Substitutions in a minibinder against a carboxymuconolactone decarboxylase-like protein

The target was a carboxymuconolactone decarboxylase-like domain-containing protein from a Spirochaetota bacterium.

Target sequence: MISFTTYTQETAPEDSREILSKVLETMKFIPNLLGKMAESPATLQAYLSLSELLKTSSFTPAQQQIILLVISLENGCTYCVPVHSRGAKYANVTDETIDALRQGQRLQDAKLEGLRQFVQAVVRDRGMLKEDQLQAFIDIGYSKANVLEVILAVAMKTISNYANHILHTELDSAMQPYKWER

Starting minibinder sequence: GDAELDAELERLEREDRKLQSRLFSLREQFGNKENAGEADDETREAFREAMEDVERRIRRVERKIRAVRARQ

A model of the two together, with the target as the first chain:
Amino acid sequence: MISFTTYTQETAPEDSREILSKVLETMKFIPNLLGKMAESPATLQAYLSLSELLKTSSFTPAQQQIILLVISLENGCTYCVPVHSRGAKYANVTDETIDALRQGQRLQDAKLEGLRQFVQAVVRDRGMLKEDQLQAFIDIGYSKANVLEVILAVAMKTISNYANHILHTELDSAMQPYKWER
Amino acid sequence: GDAELDAELERLEREDRKLQSRLFSLREQFGNKENAGEADDETREAFREAMEDVERRIRRVERKIRAVRARQ
């Protein structure tokens, strides 16, 4: 099996070192995924840039984390589901909602359930939605900008979910309480 | 339909999103310090106070949002 190094700020390719140094300063550790992405400075920078841009969207933090969690569940990413479960908890998403998502169940809040369905459809059907799916998302109160912002989140999680599958990224110890298996 | 009520609701919803984002950021920062073993008692108290202040502001904004919606 081909293996991919989990780099540190001192061992990474030159153009990744400052990026990882800033991650270490901010997070106090380097997540295993970012250590592996450092093999490609362009990939590492693209992922972090998309993450920052999503934070500027018109979704609330709770909605942002639910979107990222739904994408990661649909893609079966055992690394990212724990990360976004914790993020959802920090964003005041209820344990009931997080558990329902992780078990593949419908949500009781109608607006959040509409978000879940739309995001799942976008990922599952690669954006080739039926007209009534798009209409339902708008009708329940989301905007046209929200449609594009879901796509932004899908792009971001495609990088991380696919990387974790191919690279066999090990779950960080800090995320063990949120461990999830397909 | 009152245009003034619609504009007030929009302002309140923007303020609510900003406060929610700040609370999320505080929780993330605190979690990172805890994971690193850098959260002494003084640090925990400072974060607790900051998070409680933001939570009070959120409750106030959400009450105003409910009041505006009830008048629509």

All structures and binding effects reported here were computed, and none was measured.

Under E38S, the interface was predicted to become weaker. Glu38, in a binder loop, had rested against the target's Lys28 and formed a salt bridge with it, whereas the short, uncharged serine made no lasting contact. A new hydrogen bond between binder Asn32 and target Arg86 apparently did not compensate for the lost charge pair. The starting design remained the parent, the sequence on which further substitutions were made.

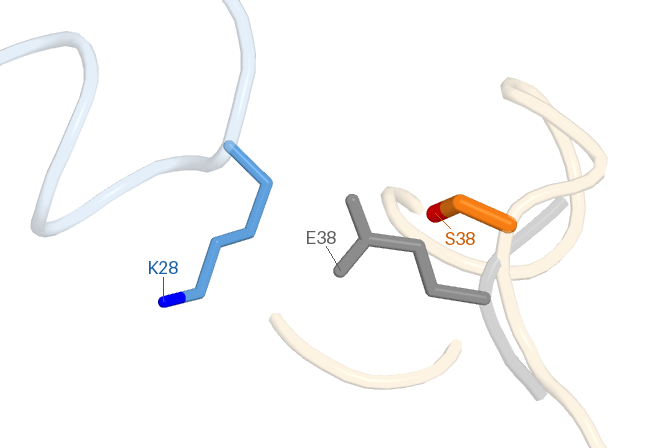
E38S beside target Lys28, with the old side chain in gray, the new one in orange and target residues in blue. Here and below, any dashes link polar atoms that lie close in one sampled model; the discussion ignores those that don't recur across predictions.

F24I amounted to a large downgrade in predicted binding. Phe24, in the binder's first helix, had lain against Pro61, Gln65, Gly87, Tyr90 and Ala91 of the target, and with isoleucine the binder could not be placed reliably. Isoleucine is also hydrophobic, but its smaller, branched side chain probably could not cover this surface as a flat ring did.

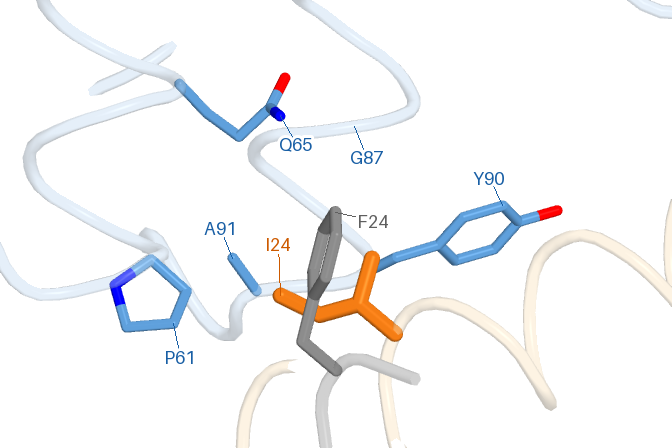
F24I with target Pro61, Gln65, Gly87, Tyr90 and Ala91.

For the E28Q variant, predicted binding stayed about the same. Glu28, in the first helix, only grazed the target's Tyr90, as did the glutamine that replaced it. The negative charge therefore seemed to contribute little, and the parent was kept.

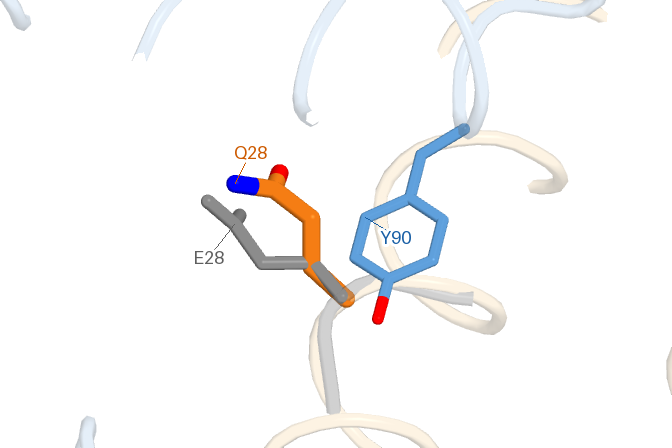
E28Q near target Tyr90.

With S21E, F24P and R27L together in the first helix, the modelled interface became much weaker, and no dependable pose emerged. In the parent, Ser21 had brushed target Pro61, while Arg27 lay against target Tyr90 and hydrogen-bonded to its backbone and to Asn92. Leucine cannot make those side-chain bonds, and proline both removes the Phe24 ring and tends to disrupt a helix. The loss could not be assigned to any one substitution.

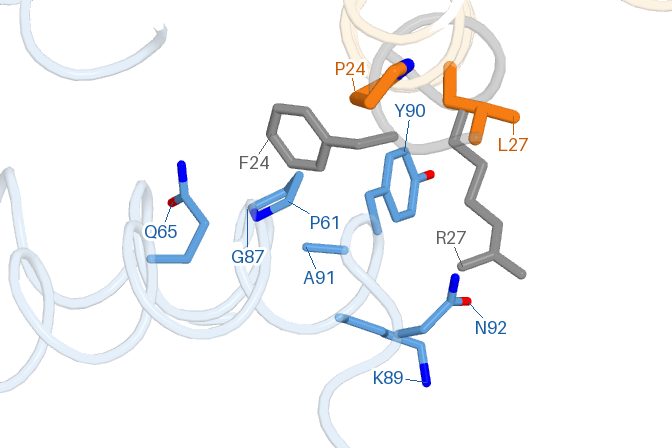
F24P and R27L among target residues including Pro61, Tyr90 and Asn92.

N32Q was a large predicted setback. Asn32, in the first helix, had sat against the target's Met27, but the glutamine design had no reliable placement. Glutamine keeps the amide and adds only a methylene group, and the contacts did not explain so large an effect.

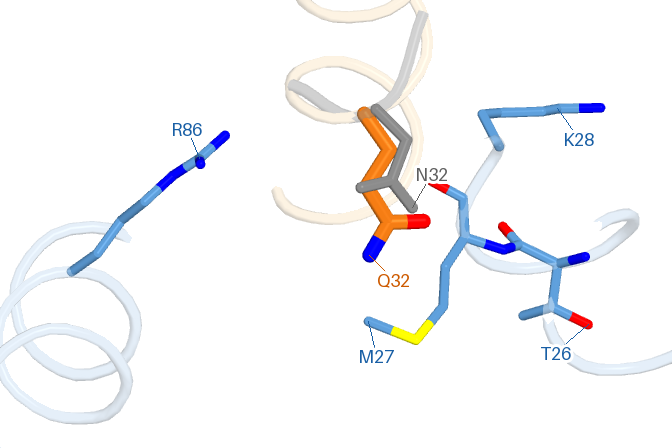
N32Q with target Thr26, Met27, Lys28 and Arg86.

For the F24G variant, predicted binding deteriorated sharply, leaving the pose uncertain. Glycine offers no side chain to the target surface around Pro61 and Tyr90 and also favors helices poorly. Either property could have contributed, and the parent retained Phe24.

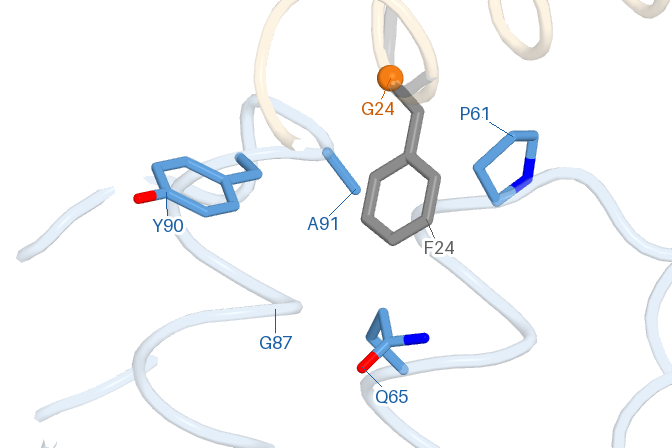
F24G laid onto the parent's pose, with target Pro61, Gln65, Gly87, Tyr90 and Ala91.

Under N35V, the interface was predicted to be neither stronger nor weaker. Asn35, in the first helix, had made only glancing contact with target Arg86 and Ala174, and valine settled against Ala174. Binder Asn32 also gained a hydrogen bond to Arg86, and binder Lys33 came to rest on target Lys28. These additions brought no evident benefit, and valine was not carried forward.

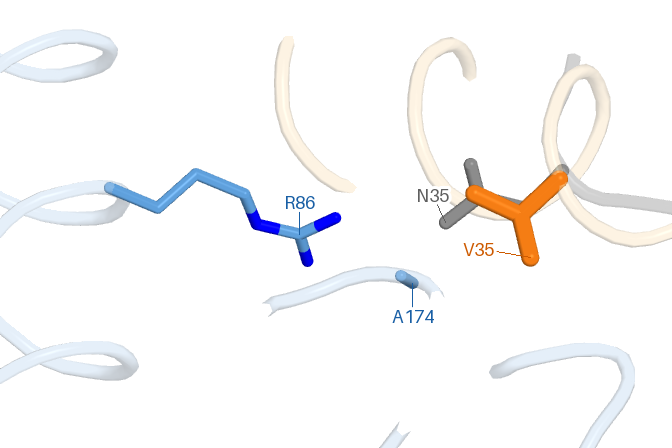
N35V with target Arg86 and Ala174.

S21T counted as an upgrade to predicted binding. Serine and threonine at this position in the first helix both just brushed the target's Pro61, so the contacts did not show why the added methyl group helped. This design became the parent.

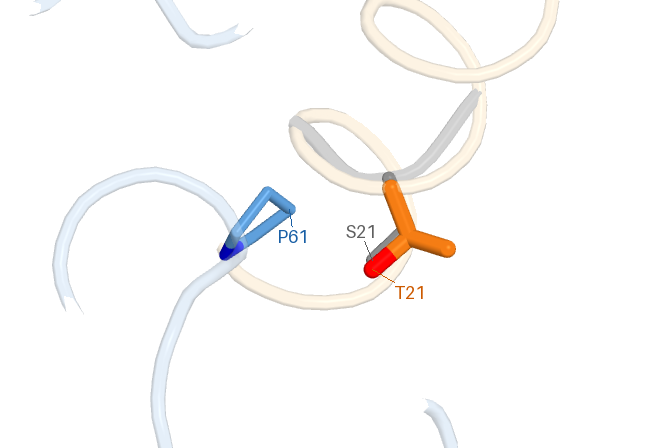
S21T near target Pro61.

For the N35D variant, predicted binding improved. Where asparagine had only skimmed the target, aspartate formed a salt bridge with Arg86 and packed against Ala174. The two side chains are nearly the same size, and valine had reached Ala174 without benefit, so the negative charge was the likely source of the gain. The new parent carried both Thr21 and Asp35.

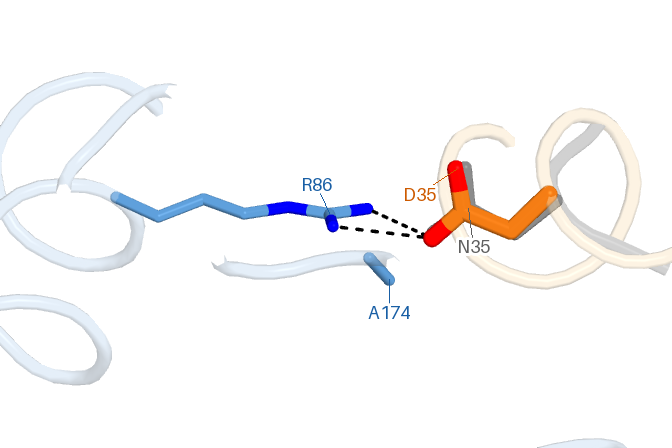
N35D with target Arg86 and Ala174.

Under E28K, the modelled interface was about as strong as before. Binder Glu28 lay against target Tyr90 in this parent, and lysine kept that contact while bringing a positive charge close to target Lys55. Binder Asp35 also lost its packing on Ala174. Neither change appeared costly, which again suggested that charge mattered little at binder position 28. The parent was unchanged.

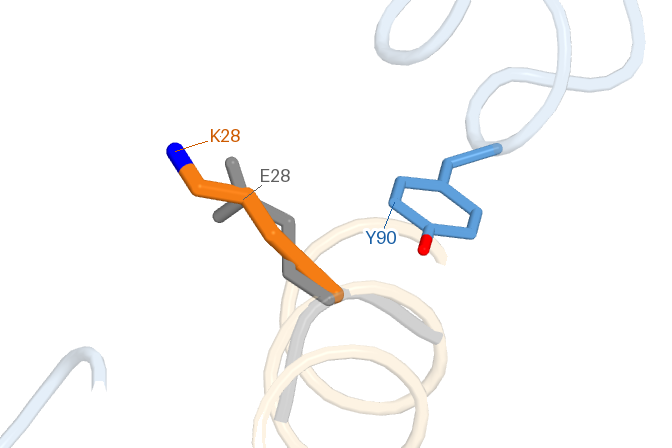
E28K beside target Tyr90.

The combination of F24L, R27Q and N32A was a large downgrade in predicted binding, with no trustworthy pose. It exchanged the Phe24 ring for an aliphatic group, shortened and neutralized the side chain bonded to target Tyr90 and Asn92, and trimmed the one touching target Met27. The earlier single substitutions made Phe24 a plausible cause, although this design did not isolate it.

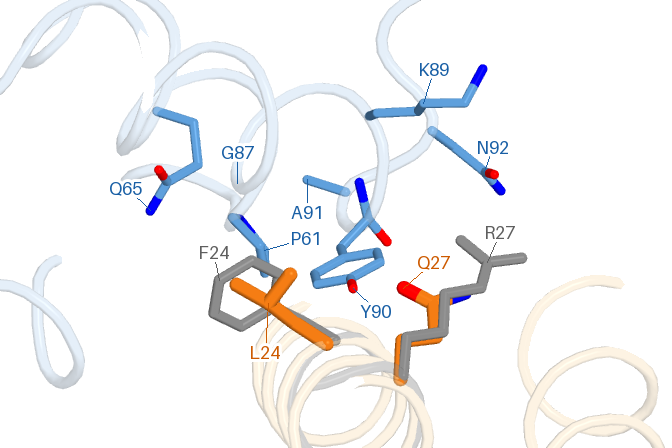
F24L and R27Q laid onto the parent's pose, with target residues including Pro61, Tyr90 and Asn92.

For the A36S variant, predicted binding persisted essentially unchanged. Ala36, in the first helix, had rested on the target's Lys28, which serine touched only lightly. That small contact seemed to matter little, and the parent kept alanine.

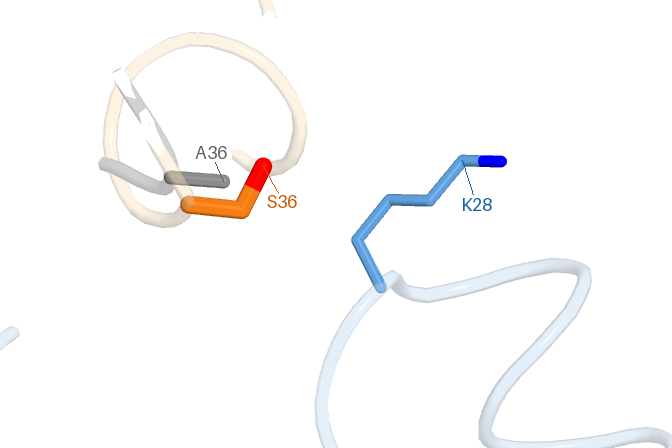
A36S near target Lys28.

Under F24N, the interface was predicted to become far weaker, and the binder again had no dependable position. A small polar amide is a poor match for the largely nonpolar surface of target Pro61, Gly87, Tyr90 and Ala91. Together with the isoleucine and glycine results, this suggested that the site needed a broad hydrophobic side chain.

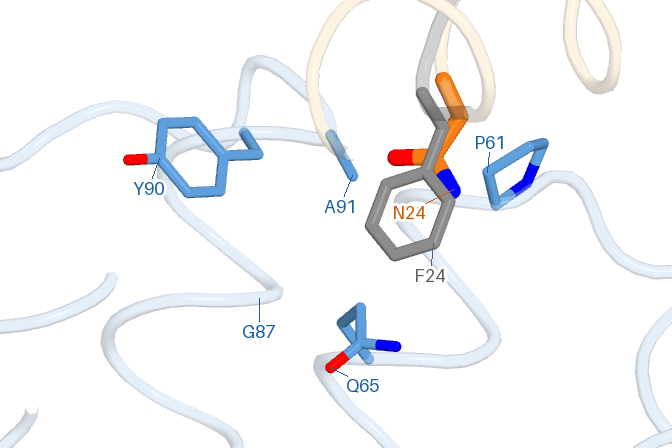
F24N with target Pro61, Gln65, Gly87, Tyr90 and Ala91.

R27D, E28Y and D35E together represented a severe predicted downgrade, and no reliable pose was found although Phe24 was intact. Aspartate at position 27 reversed the charge and lacked a side-chain donor for the backbone of target Tyr90. Tyrosine added bulk beside that same target residue, and glutamate lengthened the acid paired with target Arg86. Any of these could have contributed, and none was retained.

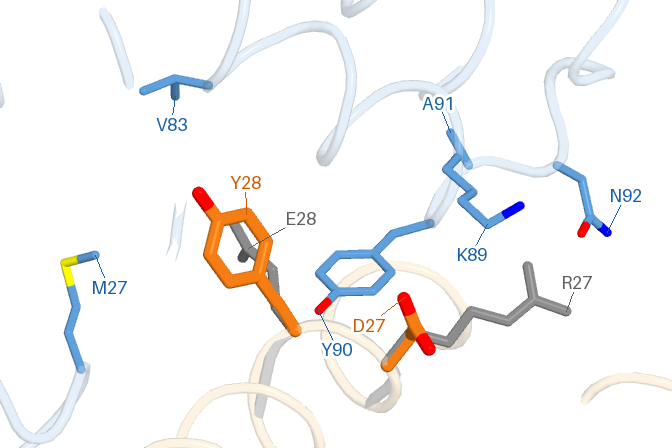
E28Y and R27D laid onto the parent's pose, with target residues including Tyr90, Ala91 and Asn92.

For the variant combining R27N, E28K and N32Y, predicted binding improved. Asn27 preserved the packing on target Tyr90 and the hydrogen bond to its backbone, but gave up the bond to Asn92. Binder Lys28 lay against Tyr90 and near target Lys55, Tyr32 took over the contact with target Met27, and Asp35 no longer packed on Ala174. An aromatic ring is a reasonable partner for methionine, and its acceptance here argued against size alone as the problem with Gln32. Because E28K had been neutral by itself, the gain probably involved R27N, N32Y or the combination, but their shares could not be separated. All three substitutions were kept.

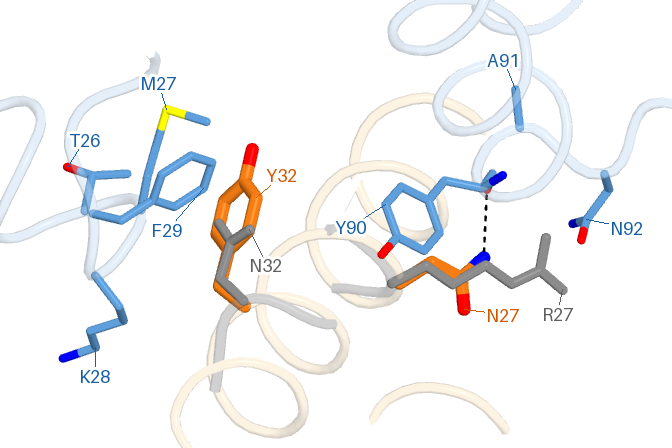
R27N and N32Y with target residues including Met27, Tyr90 and Asn92.

This design was the best overall. It carried S21T, R27N, E28K, N32Y and N35D, had a confidently modelled interface, and was predicted to bind far better than the starting design.

Final sequence: GDAELDAELERLEREDRKLQTRLFSLNKQFGYKEDAGEADDETREAFREAMEDVERRIRRVERKIRAVRARQ

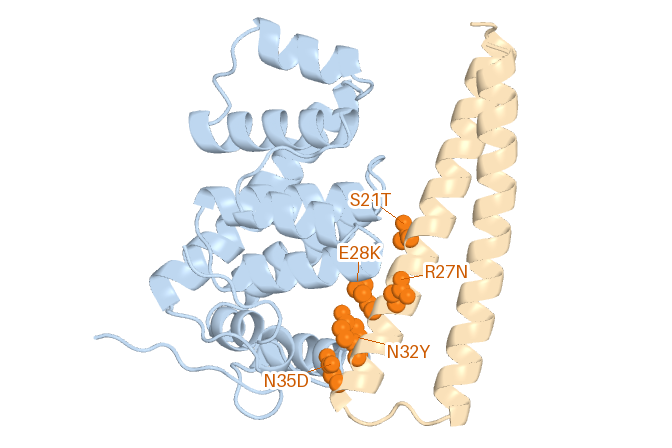
The final complex, with the target in pale blue, the binder in pale orange and side chains that differ from the start as orange spheres.

Taken together, the predictions favored a helix with phenylalanine at position 24, covering the target's Pro61, Gln65, Gly87, Tyr90 and Ala91. Every design that replaced it fared far worse, though no other aromatic residue was tried. At binder position 27, both arginine and asparagine supplied a hydrogen bond to the Tyr90 backbone, while the bond to Asn92 appeared dispensable. The predictions also favored acidic side chains facing the target's basic ones, with Asp35 against Arg86 and Glu38 against Lys28. Binder position 32 accepted asparagine or tyrosine against Met27, and threonine was preferred to serine at position 21 for reasons that remained unclear. Binder Arg17 and Gln20 touched target Ser58 and Pro61, respectively, but were never varied.

Binder position 28 tolerated acidic, neutral and basic side chains, and position 36 accepted alanine or serine. The changes that the predictions argued against were a smaller or polar residue in place of Phe24, glutamine at position 32, and removal of the acid at position 38.